# Mutating a minibinder against a mannose-specific IIB component

The target was the mannose-specific IIB component of a phosphotransferase system (PTS) from Eubacteriales, or possibly one domain of it.

Target sequence: MELKGFVHIRIDTRLIHGQVAGFWTGYLQASRIMVIDDEVAVDDMQKELLRMVAPAGVATSLLAKEKALENIKTGKYANQRVLLLVKTPYYLKYLMDNGIDIKAINVGNMATRDNTRVITSSISITQEEEEIFKELLSRGVDITVQMAPEDKAKKIKDLL

The starting design was a helical minibinder of 64 residues.

Starting binder sequence: MTDIEKQFLKEAKKVIKELQKYGTEEAKKAFEKFIEKLEEEIKKTKDPKLKKFFKRLYKFLLEQ

Folding the sequences together gives this model.
């Protein structure tokens, strides 16, 4: 099933922040930012904070994975330009396991956390996240590391 | 949310939007002053729920 209306998919542990608001939304001409995160979806304070930093004129959808999948499958965003943000590759695997066709993923930032290893200066991953990346690569997903739109993209497979 | 929490979110929105739109030295100073205010509230606030709210807001703003 094609991901209609989505123009970019980015993994970023800060979700919506200054770099997204300042550079990526304008670069992509995004009309909407979708966040998929089960913790954010039920946290009114975090939703308010994320909406606060989204640029004027860009709508937000801050959703649990099941609602996001439902909205994608019904074609709710087919006539939009959506930037999809997730903290981890888990949510992207979830979409693909449920029949969504994802062709390319940008990894922008993944903060150091418990049980992570550094694969490049701004990206630390757990063993579980590494296994998910390898699985997505084996399914033909193009996965690149790129912080800002002007940066050279690197293939994540060269860093694993 | 309590009235105090709403007031702090409203002020946070104001200082963030001014910093994003203008980026002036005045906007940066207002942002820094608000950060200092949160640090003081975290130290003096005894109500665990309100203290947690201030800590979460503080952490969010530092990540910006």
């Amino acid at each position: 099933m094609e991901l209609k209306g989505f123009v970019h998919i980015r993994i970023d542990t800060r979700l919506i922040h200054g770099q997204v608001a300042g550079f990526w939304t304008g670069y992509l001409q995004a009309s909407r930012i979708m966040v998929i995160d089960d913790e954010v979806a039920v946290d009114d304070m975090q939703k308010e904070l994320l909406r606060m930093v989204a640029p004027a004129g860009v709508a937000t959808s801050l959703l649990a994975k099941e609602k996001a999948l439902e909205n994608i499958k019904t074609g709710k965003y087919a006539n939009q330009r959506v930037l999809l943000l997730v903290k981890t590759p888990y949510y992207l695997k979830y979409l693909m396991d449920n029949g969504i066709d994802i062709k390319a993923i940008n990894v922008g930032n993944m903060a150091t956390r418990d049980n992570t290893r550094v694969i490049t200066s701004s990206i630390s991953i757990t063993q579980e996240e590494e296994e998910i990346f390898k699985e997505l690569l084996s399914r033909g997903v193009d996965i690149t590391v790129q912080m800002a739109p002007e940066d050279k993209a690197k293939k994540i497979k060269d860093l694993l | 949310m309590t009235d105090i929490e709403k007031q702090f979110l409203k002020e946070a929105k104001k200082v963030i939007k001014e910093l994003q739109k203008y980026g002036t030295e005045e906007a940066k100073k207002a942002f820094e002053k608000f950060i200092e205010k949160l640090e003081e509230e975290i130290k003096k606030t005894k109500d665990p729920k309100l203290k947690k709210f201030f800590k979460r807001l503080y952490k969010f703003l530092l990540e910006q």

The site centred on the target's helical stretch from D44 to V53, where hydrophobic M45, L49, L50, M52 and V53 lay among polar and charged neighbours. Around it were D43, the A54–A56 loop and the R14–G18 segment.

All structures and binding effects described here were computed, and none was measured. At each step, a script mutated the leading design, called the reference, and the variant was compared with it. Mutations always refer to the binder.

## Step 1: L57N

The L57N variant was predicted to bind the target far worse. L57, in the binder's third helix, had only grazed target M45 and L49, yet with asparagine there the binder could not be placed reliably. A polar amide is costly to bury, so the leucine may have supported the greasy interface or the binder's own fold. The starting design remained the reference.

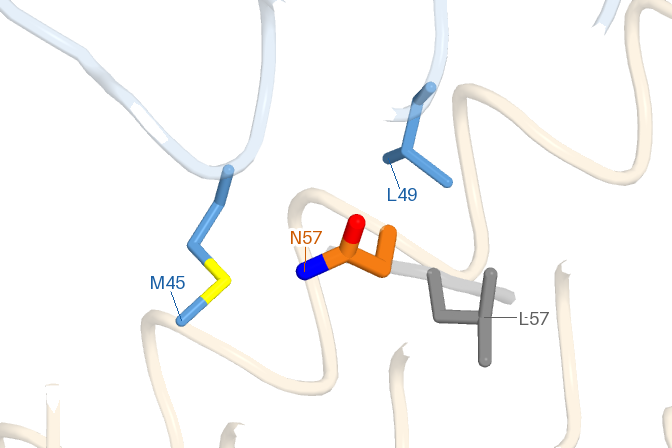
L57N beside target M45 and L49, with the old side chain in gray, the new one in orange and target residues in blue. The close-ups each come from a single predicted structure, whose polar contacts are dashed; the text counts only contacts that most of the models share.

## Step 2: K13R

Against the reference, the K13R variant won on predicted affinity. Both side chains, projecting from the binder's first helix, lay against target M52, so the contacts did not explain the gain. Arginine keeps the positive charge but adds reach and a flat tip, which may have suited a methionine with acidic target E48 nearby. K13R was carried forward.

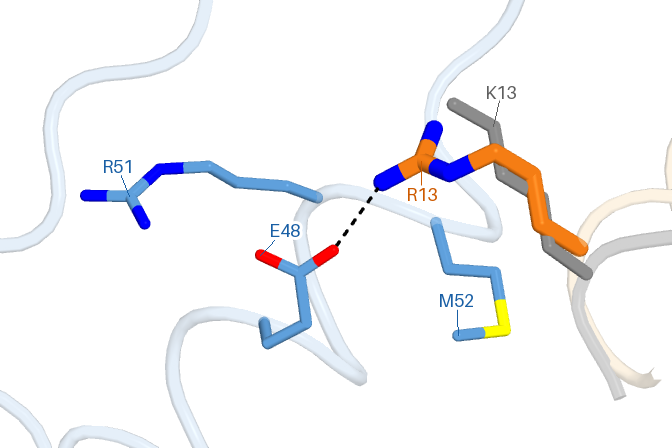
K13R with target E48, R51 and M52.

## Step 3: I16R/K17L/L57I/E63A

The affinity of I16R/K17L/L57I/E63A was estimated to be far lower than that of the reference. In the first helix, binder R16 kept isoleucine's contact with target V53 but lost M52. Binder L17 merely brushed the target's A54–A56 loop, where lysine had hydrogen-bonded to the backbone of M52 and A54. In the third helix, binder I57 touched the target as lightly as leucine had, and A63 lost contact with target R14.

Binder Q20 also lost its hydrogen bond to the target V53 backbone. New contacts, including a hydrogen bond from binder R56 to target Q46, apparently did not compensate. The reference stayed.

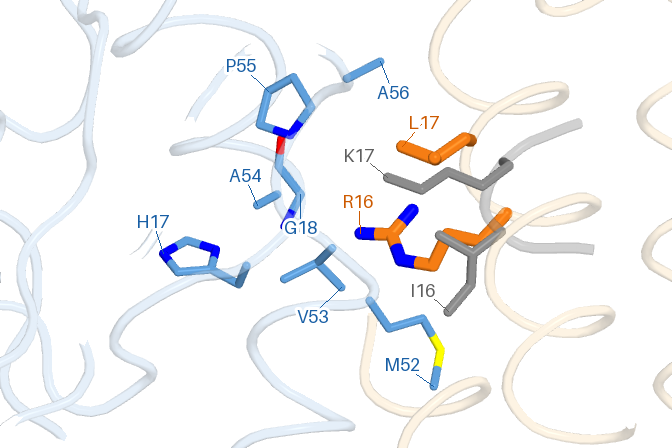
I16R and K17L with target H17, G18 and M52 through A56.

## Step 4: L57G/F60W/E63R/Q64K

The predicted effect of L57G/F60W/E63R/Q64K was to reduce binding sharply, and no dependable complex emerged. In the reference, binder F60 had rested on target L49, L50 and V53, while terminal Q64 had touched target H17 and V53 and hydrogen-bonded to the G18 backbone. Tryptophan may have crowded the hydrophobic patch, glycine may have loosened the helix, or binder R63 may have repelled target R14. These possibilities could not be separated, and the variant was dropped.

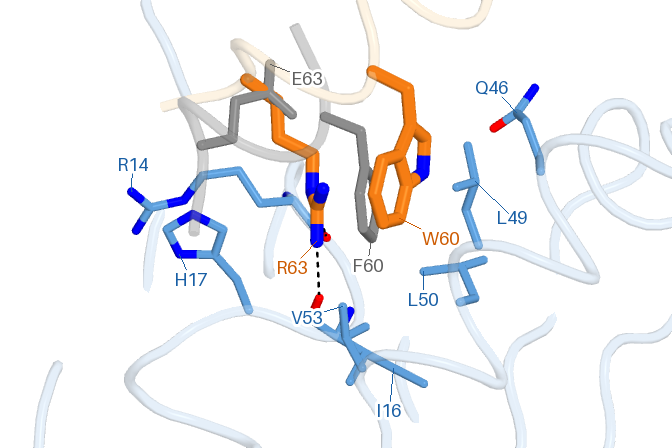
F60W and E63R with target R14, I16, H17, Q46, L49, L50 and V53.

## Step 5: R13Y/F53I/L57I/E63K

After R13Y/F53I/L57I/E63K, the computed affinity was much lower, and the binder's position was uncertain. The set removed the ring of binder F53 from target M45 and put a positive charge near target R14. Binder E63 had hydrogen-bonded to R14 through its backbone, which lysine could also do, so any harm there more plausibly came from charge. No single mutation could be blamed, and none was kept.

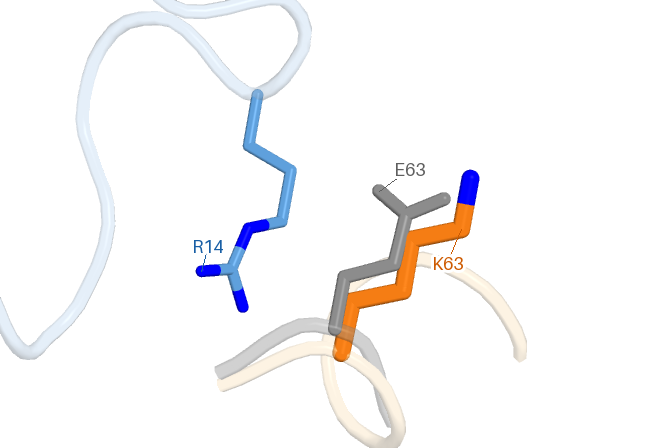
E63K beside target R14.

## Step 6: L9E/I16V/L57V/F60I

With L9E/I16V/L57V/F60I, the binder was predicted to hold the target far less firmly, and it found no convincing placement. Binder L9, in the first helix, had skimmed target E48, L49 and M52, so glutamate brought like charges together. The other mutations all shrank side chains facing the hydrophobic patch. Repulsion and poorer filling could both have contributed. The reference was unchanged.

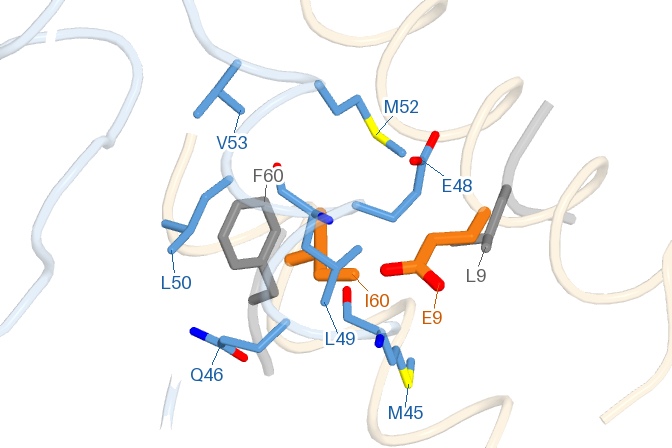
F60I and L9E, laid onto the earlier design's pose, with target M45, Q46, E48, L49, L50, M52 and V53.

## Step 7: A12G

The A12G variant was predicted to bind about as well as the reference. Removing this first-helix methyl group weakened its contact with target M52. Meanwhile, binder L57 reached M52, binder L9 settled against target E48, and binder R56 hydrogen-bonded to target Q46. Binder K17 lost its bond to the target M52 backbone, and binder E63 no longer nestled against target R14. Gains and losses seemed to cancel, and the reference kept its alanine.

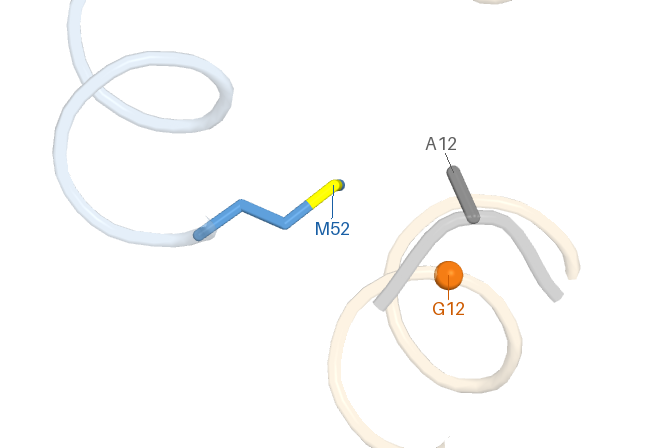
A12G beside target M52.

## Step 8: R13H/K17L/L57W/Q64S

Against the reference, R13H/K17L/L57W/Q64S lost heavily on predicted affinity and gave no trustworthy binding geometry. Leucine could not make binder K17's side-chain hydrogen bonds, and serine was probably too short to replace binder Q64 at target G18. Histidine shortened the side chain over target M52, while tryptophan added considerable bulk at binder position 57. Any of these might have mattered, and all were discarded.

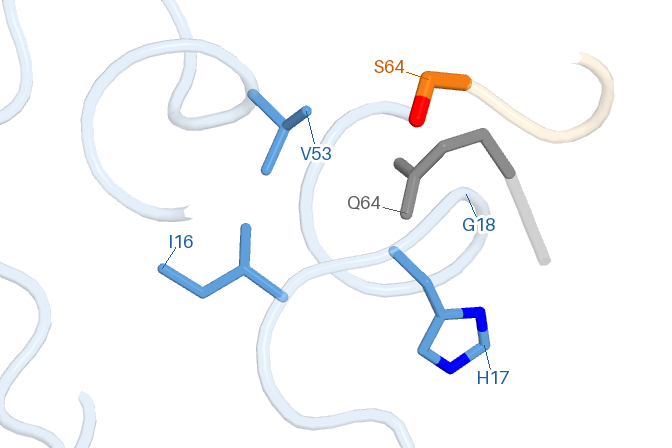
Q64S with target I16, H17, G18 and V53.

## Step 9: L9I/R13L/R56I/Q64T

The affinity of L9I/R13L/R56I/Q64T was estimated to be far below that of the reference, with the complex left ill-defined. Binder R56, in the third helix, had formed a salt bridge with target D43 while lying along M45. Isoleucine could offer grease but no charge. Losing that pairing was one plausible cause, alongside the shorter side chains at binder positions 13 and 64. The reference stood.

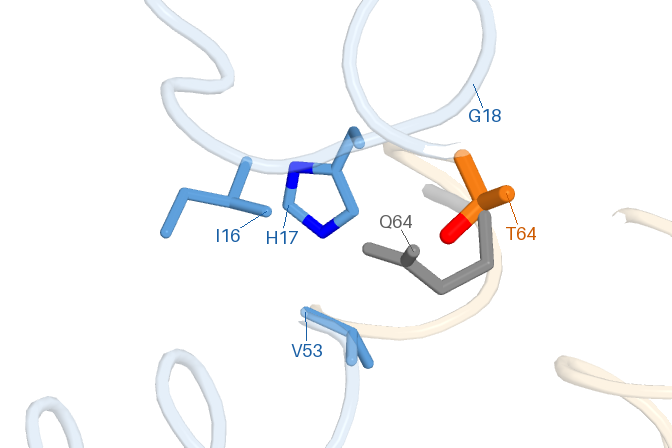
Q64T with target I16, H17, G18 and V53.

## Step 10: M1F/K10R/I16V

What M1F/K10R/I16V did to predicted binding was improve it. The binder's N-terminal methionine had made no lasting contact, whereas F1 lay against target M45 and E48. Binder V16 kept the contacts with target M52 and V53, and position 10, in the first helix, stayed clear of the target. Binder E63 eased away from target R14, though its backbone bond remained.

The new ring contact was the likeliest source of the gain, but it was not tested alone. This variant became the reference.

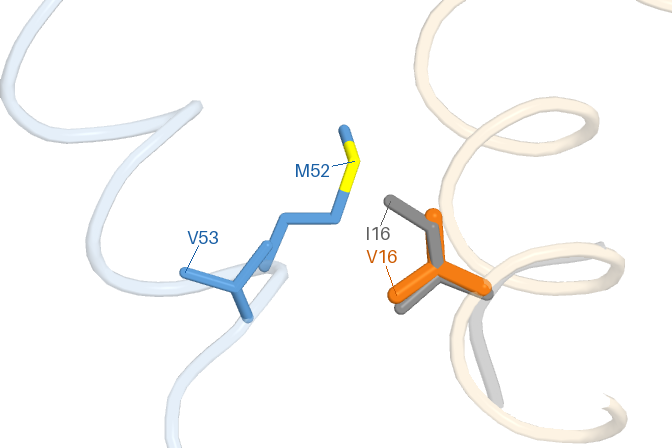
I16V with target M52 and V53.

## Step 11: F1W/L57I/F60I

After F1W/L57I/F60I, the modelled affinity was much lower. Binder W1 and I60 touched the same target residues as the phenylalanines had, while I57 lost its slight contact with target M45. Elsewhere, binder V16 lost target M52, and the hydrogen bonds from binder K17 to the M52 backbone and from binder E63 to target R14 disappeared, although binder R56 gained one to target Q46.

The branched isoleucines may have seated the third helix differently, so touching the same residues need not have meant fitting them equally well. The variant was rejected.

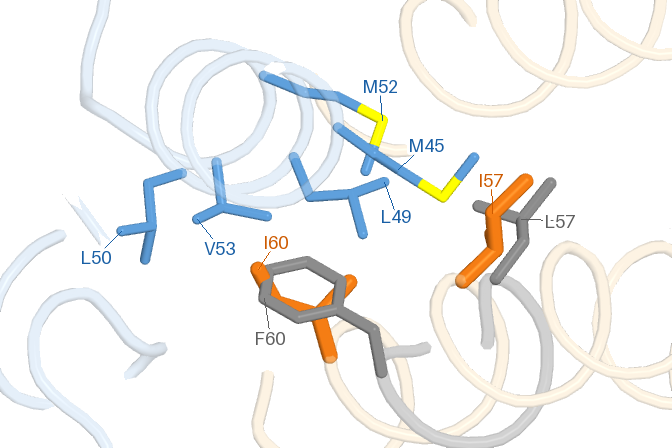
F60I and L57I with target M45, L49, L50, M52 and V53.

## Step 12: L9F/A12G/R13Y/K52R

With L9F/A12G/R13Y/K52R, the binder was expected to hold the target more firmly. Binder R13 had by then formed a salt bridge with target E48. Tyrosine replaced this with a hydrogen bond and lay across target R51 and M52. Binder F9 leaned on target E48, where leucine had just grazed L49 and M52. Binder G12 touched M52 only lightly, and binder R52, in the third helix, stayed off the interface.

Binder L57 also gained contact with target M52, and binder K17 bonded to the target R51 backbone. As A12G had been neutral alone, the rings probably helped by covering the target's long side chains. R13Y had also appeared in step 5, which showed that a losing set could contain a workable mutation. The whole set was carried forward.

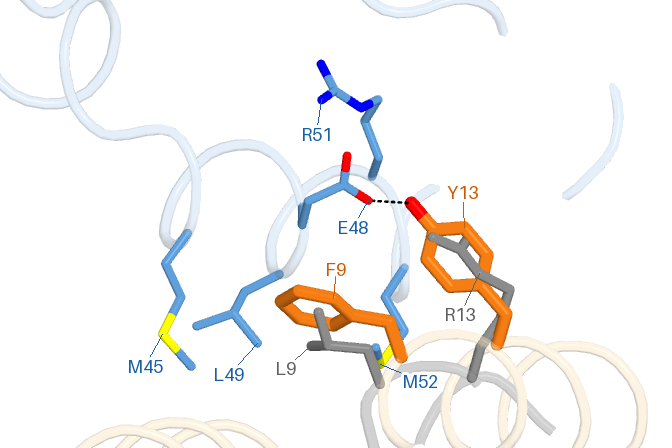
R13Y and L9F with target M45, E48, L49, R51 and M52.

## Step 13: Y13K/R56H/F60I/Q64W

The Y13K/R56H/F60I/Q64W variant was predicted to bind far worse, and its docking was unreliable. It removed the rings over target M52 and the L49/L50/V53 patch. Histidine, shorter and mostly neutral, was a poor candidate to pair with target D43, and tryptophan was a bulky substitute for glutamine near target G18. The damage may have been cumulative. The reference was retained.

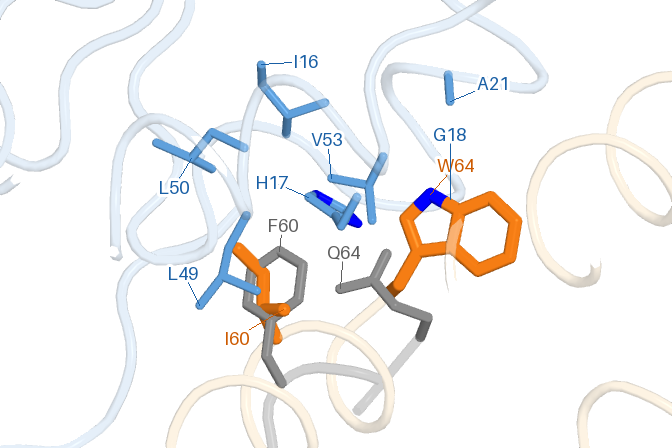
Q64W and F60I with target I16, H17, G18, A21, L49, L50 and V53.

## Step 14: F1M/G12Y/Q20M

Against the reference, F1M/G12Y/Q20M lost badly on computed affinity and yielded no credible arrangement. It withdrew the ring from target D44, M45 and E48, and replaced binder Q20, in the first helix, with a side chain unable to donate its hydrogen bond to the target V53 backbone. Tyrosine may also have crowded target M52, which even glycine had brushed. Nothing was carried forward.

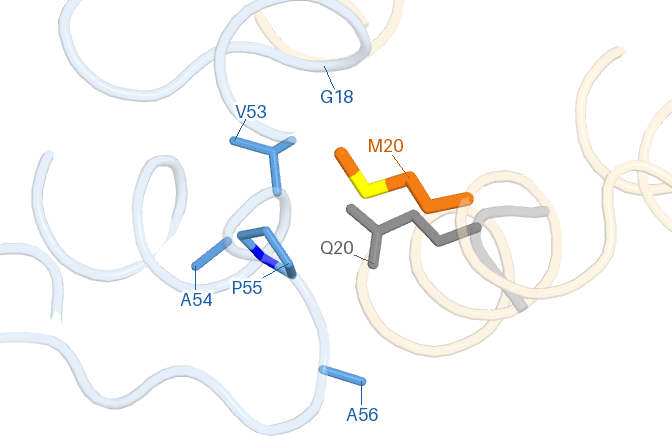
Q20M, laid onto the earlier design's pose, with target G18, V53, A54, P55 and A56.

## Step 15: K17R/L19V/F31Y/E40R

The affinity of K17R/L19V/F31Y/E40R was estimated to be higher than that of the reference. Binder R17 rested against target A56, giving up lysine's hydrogen bonds to the backbone of target R51, M52 and A54. Binder F9 gained contact with target M52. Binder position 19, in the first helix, and positions 31 and 40, in the second, had no persistent target contact before or after.

The contacts did not readily explain the gain, which may have come from the binder's internal packing or overall charge. This variant became the reference.

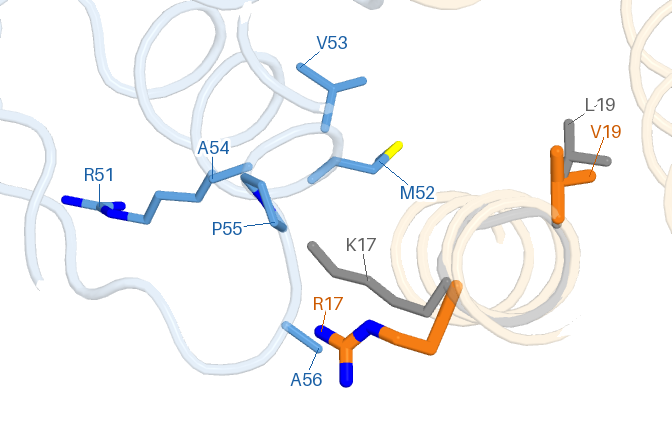
K17R and L19V with target R51 through A56.

## Step 16: Y13V/R17M/F60K/Q64A

The predicted effect of Y13V/R17M/F60K/Q64A was to reduce binding greatly, leaving no well-defined complex. Lysine put a charge where binder F60 had covered target L49, L50 and V53. Valine and alanine could not make the side-chain hydrogen bonds to target E48 and G18, and methionine removed the charge near target A56. The charge on the hydrophobic patch was a strong suspect, though unproven. The reference stayed.

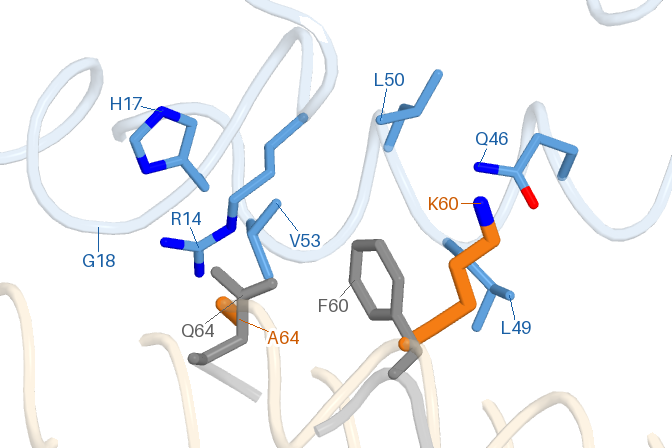
F60K and Q64A, laid onto the earlier design's pose, with target R14, H17, G18, Q46, L49, L50 and V53.

## The final design

The best design overall came from step 15 and combined the mutations kept at steps 2, 10, 12 and 15. It was predicted to bind far better than the start, and its interface was modelled with confidence.

Final binder sequence: FTDIEKQFFREGYKVVREVQKYGTEEAKKAYEKFIEKLEREIKKTKDPKLKRFFKRLYKFLLEQ

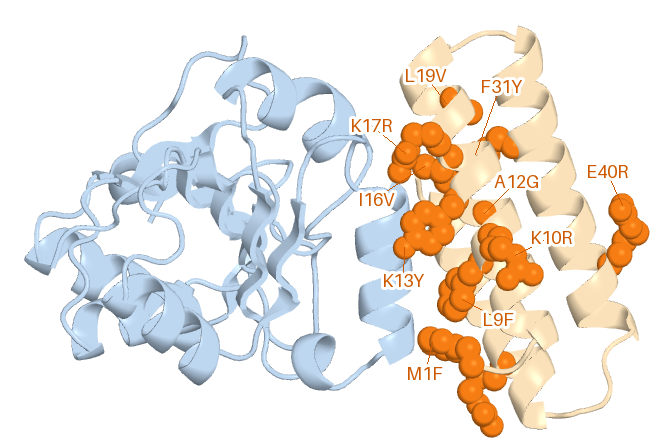
The whole final complex, with the target in pale blue, the binder in pale orange and side chains that differ from the start as orange spheres.

## What this target wants from a binder

The predictions favored hydrophobic cover for the target's helix. Binder F60 lay over target L49, L50 and V53, binder F53 over M45, and binder L57 against M52. Every variant that replaced one of them fared far worse, although only L57N was tested alone.

On the binder's N-terminal side, they favored aromatic rings: F1 over target D44, M45 and E48, F9 over E48 and M52, and Y13 over R51 and M52 with a hydrogen bond to E48. Small residues sufficed near target M52, with glycine or alanine at binder position 12 and valine or isoleucine at 16.

Around the rim, the favored designs kept long polar side chains. Binder R56 paired with target D43, binder Q20 and Q64 bonded to the backbone of target V53 and G18, and binder E63 met target R14 through its own backbone. Binder R17 against target A56 showed that lysine's hydrogen bonds there were dispensable.

The predictions argued against polar or charged groups on the hydrophobic patch, smaller or branched replacements at binder positions 57 and 60, bulk at 12, and like charges facing target E48 or R14. Most of these warnings rested on combined mutations, so they applied more securely to the sets than to any one residue.